# A minibinder for a Salinisphaera universal stress protein

The binder covers a helix, a neighbouring strand and nearby loops on its target, a family 3 universal stress protein from Salinisphaera. All structures and binding changes here are computed predictions, not observations.

Target sequence: MSREILVPLDLSQPDSIELALPYAVQWARARDASVHLVTVLPDINAGMYPYVAVEATEESRQSAQDRLDEVAAEHIPADLNSATSVLIGRMPRYLIDEINRTHPDMVVMAAHDPGLADIFLGSVSGAVVGHAHCPVLVIRDPELHR

Starting binder: MTEKQKDHVEWIETMVEISLPFKKEYGLPVEEVMFQYENFAHPYYRNYPDDPIIQEALKKAKEELQ

A model of the two together, with the target as the first chain:
Amino acid sequence: MSREILVPLDLSQPDSIELALPYAVQWARARDASVHLVTVLPDINAGMYPYVAVEATEESRQSAQDRLDEVAAEHIPADLNSATSVLIGRMPRYLIDEINRTHPDMVVMAAHDPGLADIFLGSVSGAVVGHAHCPVLVIRDPELHR
Amino acid sequence: MTEKQKDHVEWIETMVEISLPFKKEYGLPVEEVMFQYENFAHPYYRNYPDDPIIQEALKKAKEELQ
């Protein structure tokens, strides 16, 4: 059974990527695991104008895939196995379902909601912690700690 | 120790090993490192927070993170 560190990424938040991936790499080494980067795109416009939504969704998916591949190449050392996936669905439910379907060894993610949530995890990371069947590590920006 | 206790103790020991360089690099207080794991880490800890074997491992981890 291969071990996997799952790293959900918000590609609109590059600081979150820089926070999470160094931890994921070190945990992957300690657990003898691969690193799996995932991002979830919203399912917008899917029911109203199908032909418009299909073209916009495909371009958005490919752009996200290219960016995710760049992130993997930039941040995951070549001696570690890595994989990338772009998922389309509603957060946080789609991510939680994917975690519990694939059973990763661990989830590593950043909390990227620094506003009034200095004691909160952010809605996505809190939902993952509450429902995941595996360990979850959440990294906060060190300058926004309470 | 049971197999589950041993596994969780090993997770705590790994947490210290991995976290020390990050704590030093980012200037993190011990409380932040413990928060990253106490709220979000291993499901065993969430189910058995009063386990004295786990509590002793956490106390040792906190001392090593000073």
């Amino acid at each position: 059974m291969s071990r996997e560190i799952l790293v959900p990424l918000d590609l609109s938040q590059p600081d979150s990527i820089e926070l999470a991936l160094p931890y994921a790499v070190q945990w992957a080494r300690a657990r003898d695991a691969s690193v799996h980067l995932v991002t979830v795109l919203p399912d917008i416009n899917a029911g109203m104008y199908p032909y418009v939504a299909v073209e916009a969704t495909e371009e958005s998916r490919q752009s996200a895939q290219d960016r995710l591949d760049e992130v993997a190449a930039e941040h995951i050392p070549a001696d570690l196995n890595s994989a990338t996936s772009v998922l389309i669905g509603r957060m946080p439910r789609y991510l939680i379902d994917e975690i519990n379907r694939t059973h990763p060894d661990m989830v590593v993610m950043a909390a990227h909601d620094p506003g009034l949530a200095d004691i909160f995890l952010g809605s996505v990371s809190g939902a993952v912690v509450g429902h995941a069947h595996c360990p979850v590590l959440v990294i906060r920006d060190p300058e926004l700690h309470r | 120790m049971t197999e589950k206790q041993k596994d969780h103790v090993e997770w705590i020991e790994t947490m210290v090993e991995i976290s020390l360089p990050f704590k030093k690099e980012y200037g993190l207080p011990v409380e932040e490192v413990m928060f990253q794991y106490e709220n979000f880490a291993h499901p065993y800890y969430r189910n058995y927070p009063d386990d004295p074997i786990i509590q002793e491992a956490l106390k040792k981890a906190k001392e090593e993170l000073q």

The binder's first helix lies against target Tyr23, Gln26 and Trp27, while its second follows the target from Val129 to Arg140. Each trial is compared with the baseline, the best design so far.

## p.Phe40Ser + p.Pro43Val

Problem: Imagine the starting binder with these two mutations. How does its predicted affinity compare?

Solution: It is higher, making this the baseline. Binder Ser40 loses phenylalanine's packing on target Leu121 and Val129 but adds a hydrogen bond to the target Val136 backbone. Binder Val43 keeps target Cys134 and releases Pro135, while binder Gln36 gains a backbone bond to target Val138. Neither mutation can be credited alone.

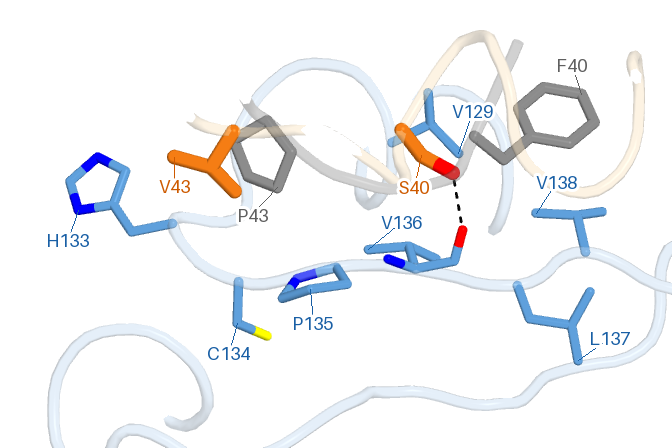
Mutations p.Phe40Ser + p.Pro43Val near target Val136 and Cys134, with old side chains gray, new ones orange and target residues blue. Dashes in these pictures mark polar contacts in a single prediction; a bond that most other predictions lack is treated as absent in the text.

## p.Phe22Ile + p.Arg46Lys

Problem: Summarise this pair's predicted effect.

Solution: Binding is greatly reduced. Binder Ile22 retains target Pro22 and Tyr23 but misses Gln26, perhaps through shorter reach. Binder Lys46, like the arginine, only grazes the target. Binder Gln36 also loses its hold on the strand.

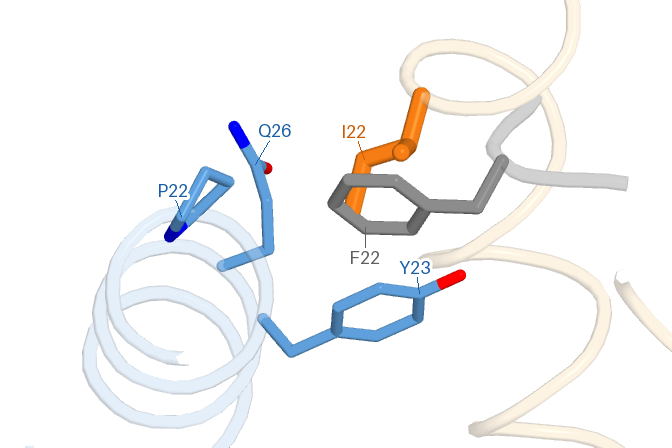
Mutation p.Phe22Ile beside target Pro22, Tyr23 and Gln26.

## p.Trp11Ile + p.Phe35Trp

Problem: Does this pair strengthen predicted binding?

Solution: No, it gets much weaker. Binder Ile11 keeps target Trp27 and Pro135 but loses Met106. Binder Trp35 adds target Val138 to its Arg140 contact, which may not offset the smaller side chain at 11 and binder Gln36's lost strand contacts.

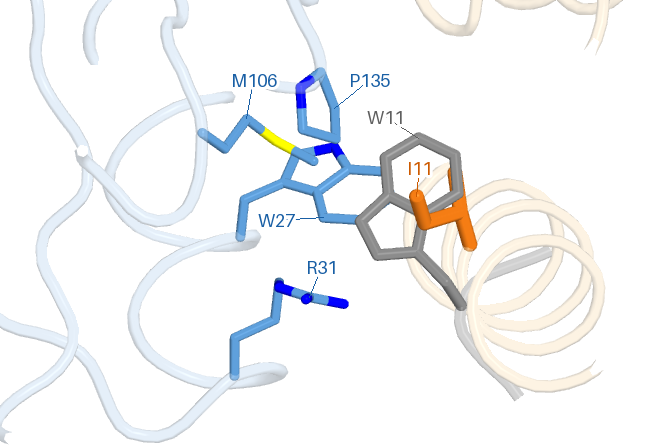
Mutation p.Trp11Ile near target Trp27, Met106 and Pro135.

## p.Trp11Val + p.Phe22Val + p.Ser40Ile + p.Arg46Ser

Problem: Rate this set: helps, hurts or neutral?

Solution: It hurts predicted binding badly, leaving no reliable pose. Shrinking binder Trp11 and Phe22 plausibly removes packing around target Trp27 and Tyr23, though any of the four could contribute.

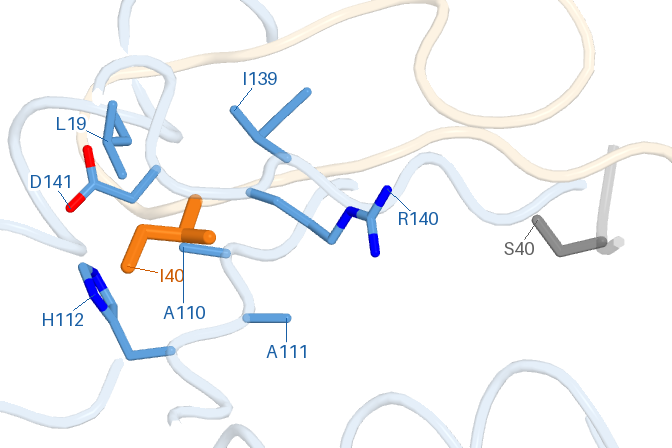
Mutation p.Ser40Ile, overlaid on the baseline pose, with target Leu19, His112 and Arg140.

## p.Asp7Glu + p.Ile18Val + p.Phe22Ile + p.Tyr26Glu

Problem: Claim: this variant and the baseline bind about equally. True or false?

Solution: False; predicted binding is far worse. Binder Val18 loses target Ala30, and binder Glu26 abandons tyrosine's contacts with target Tyr23, Pro142 and Arg146. Binder Ile22 keeps its partners, and position 7 has none either way. Thinner packing is a likely cause.

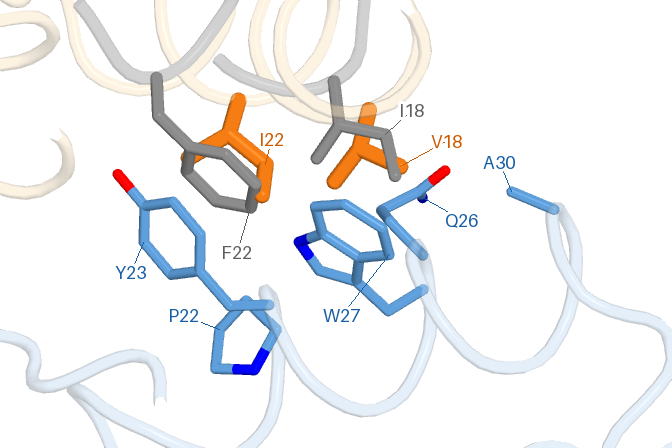
Mutations p.Ile18Val + p.Phe22Ile facing target Tyr23, Gln26 and Ala30.

## p.Tyr37Glu

Problem: Imagine only p.Tyr37Glu is introduced. How does predicted affinity compare?

Solution: It is far lower, with no dependable pose. Binder Tyr37 hydrogen-bonds to target Trp27 and packs against it and Leu137. A charged carboxylate probably suits these hydrophobic neighbours poorly.

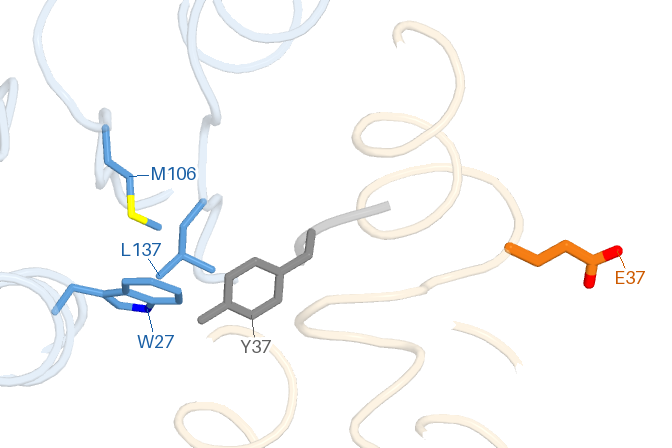
Mutation p.Tyr37Glu, overlaid on the baseline pose, near target Trp27 and Leu137.

## p.Tyr37Leu + p.Ser40Trp

Problem: Summarise the predicted consequence of this pair.

Solution: Binding drops sharply, and the binder cannot be placed confidently. Binder Leu37 lacks the ring that meets target Trp27, and binder Trp40 may be too bulky where serine meets target Val136.

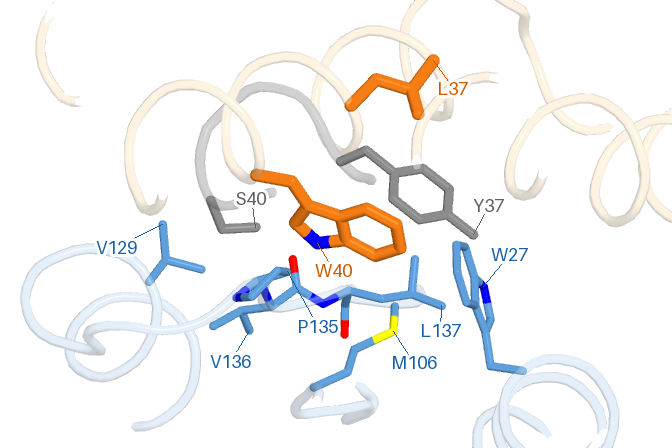
Mutations p.Tyr37Leu + p.Ser40Trp, overlaid on the baseline pose, near target Trp27 and Val136.

## p.Phe35Ile

Problem: Does p.Phe35Ile strengthen predicted binding?

Solution: No, it weakens it. Both binder side chains touch target Arg140, but a flat ring may suit arginine better than a branched chain does. Neighbouring binder Gln36 also loses target Leu137 and Val138.

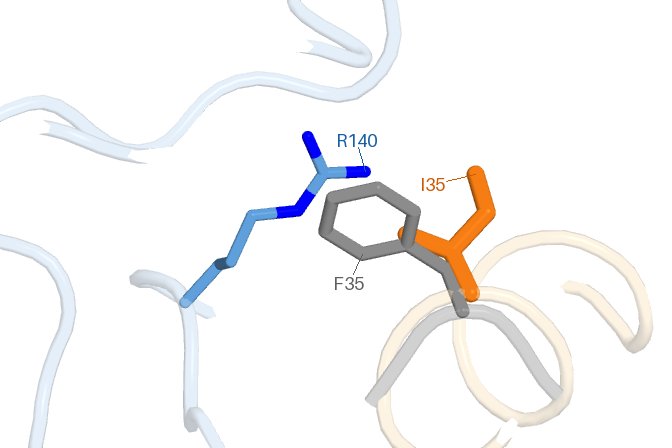
Mutation p.Phe35Ile beside target Arg140.

## p.Trp11Asp + p.Phe22Lys

Problem: Does this pair help, hurt or change nothing?

Solution: It is expected to hurt severely, and no convincing pose emerges. Charges replace the binder rings covering target Trp27 and Met106 (position 11) and Tyr23 (position 22). Burying them is probably costly.

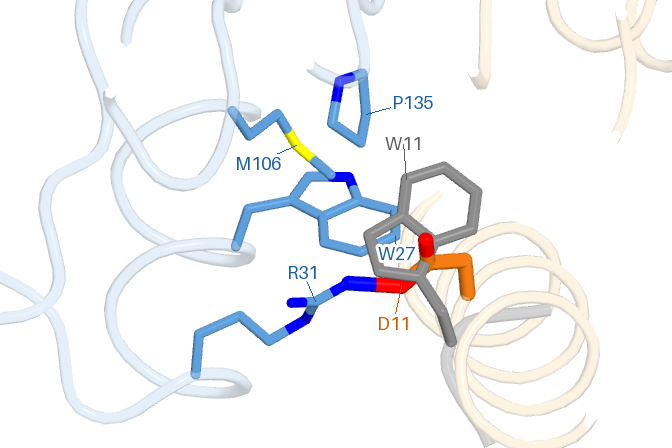
Mutation p.Trp11Asp near target Trp27 and Met106.

## p.His42Lys

Problem: Claim: p.His42Lys leaves binding about equal. True or false?

Solution: False; the variant is predicted to bind better and becomes the baseline. Binder His42 has no stable partner, whereas lysine's long hydrocarbon stem packs against target Val129. Farther away, binder Asp7 gains salt bridges to target Arg3 and Arg31, so the benefit may be partly indirect.

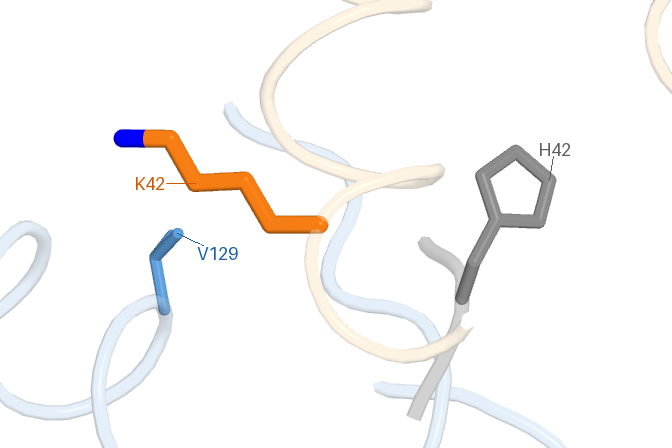
Mutation p.His42Lys beside target Val129, with the old binder overlaid on the new pose.

## p.Asp7Tyr + p.Phe22Leu + p.Glu32Lys + p.Tyr44Met

Problem: Imagine these four mutations together. What happens to predicted affinity?

Solution: It falls steeply, and the pose is uncertain. Binder Tyr7 cannot form aspartate's salt bridges, and binder Lys32 likely repels target Arg140, which glutamate attracts. The binder rings touching target Tyr23 and Pro135 also disappear.

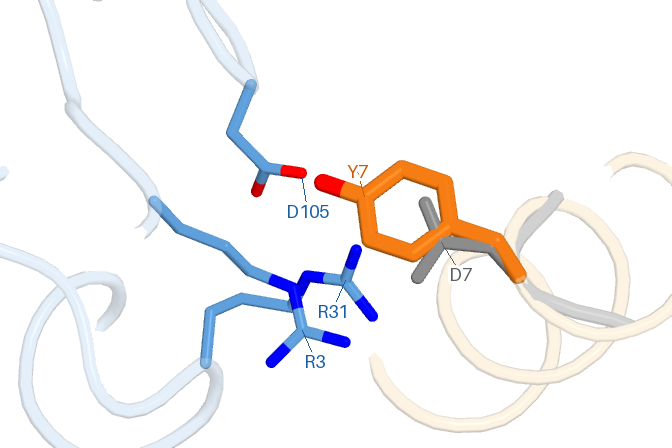
Mutation p.Asp7Tyr, overlaid on the baseline pose, near target Arg3, Arg31 and Asp105.

## p.Gln36Glu

Problem: Summarise the predicted consequence of p.Gln36Glu.

Solution: Binding is greatly reduced, with no trustworthy pose. Binder Gln36 hydrogen-bonds to target Tyr23 and nestles against Leu137 and Ile139. Glutamate has nearly the same shape, which points to its charge or the lost amide donor.

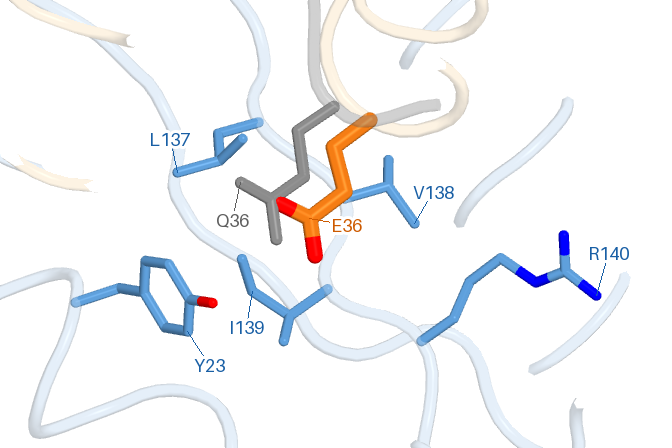
Mutation p.Gln36Glu near target Tyr23, Leu137 and Ile139.

## p.Trp11Met + p.Tyr26Arg

Problem: Does this pair strengthen predicted binding?

Solution: No, it becomes far weaker, and the placement is unresolved. Binder Tyr26 has no lasting contact in this baseline, whereas binder Trp11 spans target Trp27, Arg31, Met106 and Pro135. Losing that broad ring is the likelier cause.

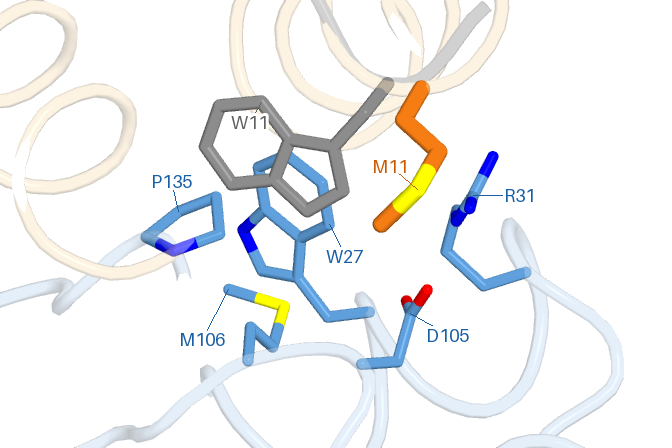
Mutation p.Trp11Met, overlaid on the baseline pose, near target Trp27 and Met106.

## p.Ile18Val + p.Phe22Leu

Problem: Rate this pair: helps, hurts or neutral?

Solution: It hurts predicted binding greatly. Binder Val18 loses target Ala30, while binder Leu22 keeps target Tyr23 and Gln26 and adds Pro22. The pose shifts and binder Asp7's salt bridges vanish, suggesting that local repacking disturbs distant contacts.

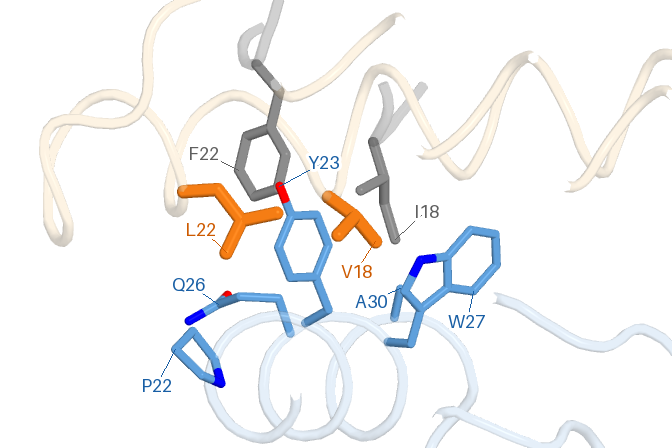
Mutations p.Ile18Val + p.Phe22Leu facing target Pro22, Gln26 and Ala30.

## p.Tyr44Phe

Problem: Claim: p.Tyr44Phe leaves binding about equal. True or false?

Solution: False; predicted binding is worse. Either binder ring packs against target Pro135, so local contacts do not explain the hydroxyl's value. Elsewhere, binder Glu10 loses its salt bridges to target Arg3 and Arg31.

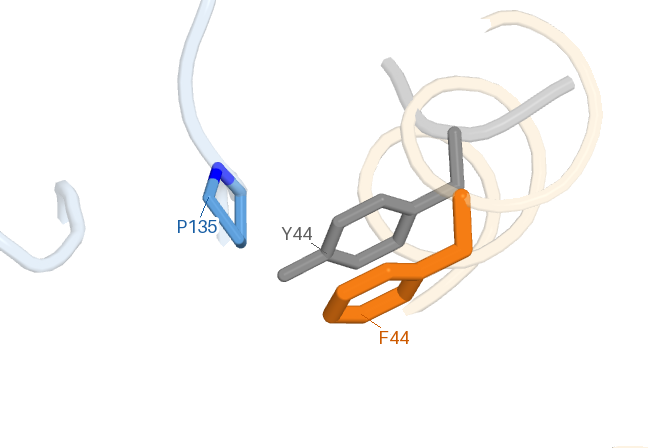
Mutation p.Tyr44Phe beside target Pro135.

## p.Thr14Val + p.Ile18Leu + p.Leu28Met + p.Asn39Leu

Problem: Imagine the baseline with this set. How does predicted affinity compare?

Solution: It is much lower, and no clear pose forms. Binder Thr14 and Ile18 touch target Trp27, binder Leu28 meets target Pro142, and binder Asn39 meets target Val129 and Val138. The replacements are all hydrophobic, so shape or lost polar groups may matter.

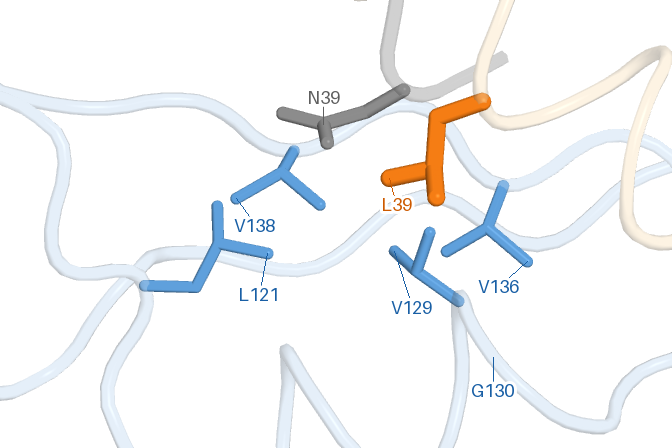
Mutation p.Asn39Leu, overlaid on the baseline pose, near target Val129 and Val138.

## p.Phe22Met + p.Tyr26Arg + p.Tyr37Phe + p.Ser40Phe

Problem: Summarise this set's predicted effect.

Solution: Binding is enhanced, giving a new baseline. Binder Arg26 replaces an unengaged tyrosine, hydrogen-bonding to the backbone of target Glu18 and Leu19 and packing on Leu19 and Tyr23. Binder Phe40 keeps the backbone bond to target Val136 and adds Trp27, Met106 and Pro135, different partners from those it has in the starting design. Binder Met22 retains only target Tyr23, and position 37 lacks a consistent contact before or after. Positions 26 and 40 plausibly drive the gain, but neither is isolated.

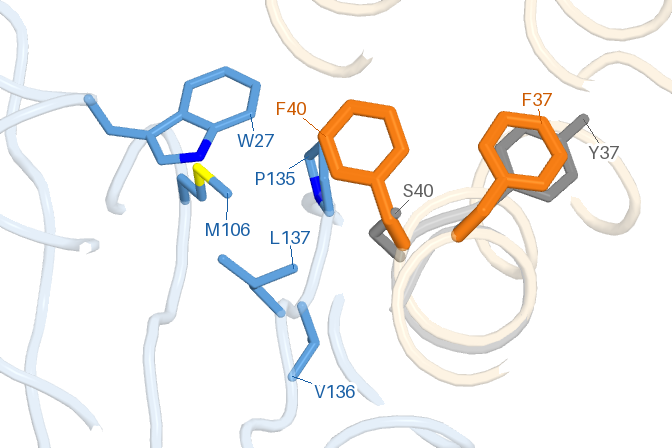
Mutations p.Tyr37Phe + p.Ser40Phe near target Trp27, Met106 and Pro135.

## What this target wants

The best design carries p.Phe22Met + p.Tyr26Arg + p.Tyr37Phe + p.His42Lys + p.Pro43Val, with Phe40 restored. It is predicted to bind far better than the start, with a confidently modelled interface.

Final binder: MTEKQKDHVEWIETMVEISLPMKKERGLPVEEVMFQFENFAKVYYRNYPDDPIIQEALKKAKEELQ

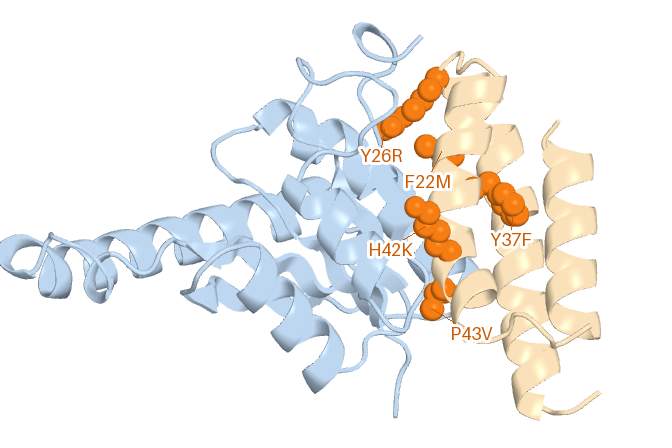
The final complex, with the target pale blue, the binder pale orange and side chains differing from the start as orange spheres.

The predictions favor covering target Trp27 and Met106 with binder Trp11 and Phe40, supported by Ile18. Along the strand and nearby loops, they favor neutral Gln36, aromatic Phe35, Tyr44, long-stemmed Lys42 and a backbone bond from position 40 to target Val136. Binder acids at 7, 10 and 32 complement target arginines, while binder Arg26 and Arg46 reach backbone carbonyls. Binder position 22 accepts phenylalanine or, in the final combination, methionine.

The predictions argue against glutamate at binder positions 36 and 37, isoleucine at 35 and phenylalanine at 44. Replacing Trp11 or Ile18, or removing the acids, also looks unfavorable, though that evidence comes only from combined mutations.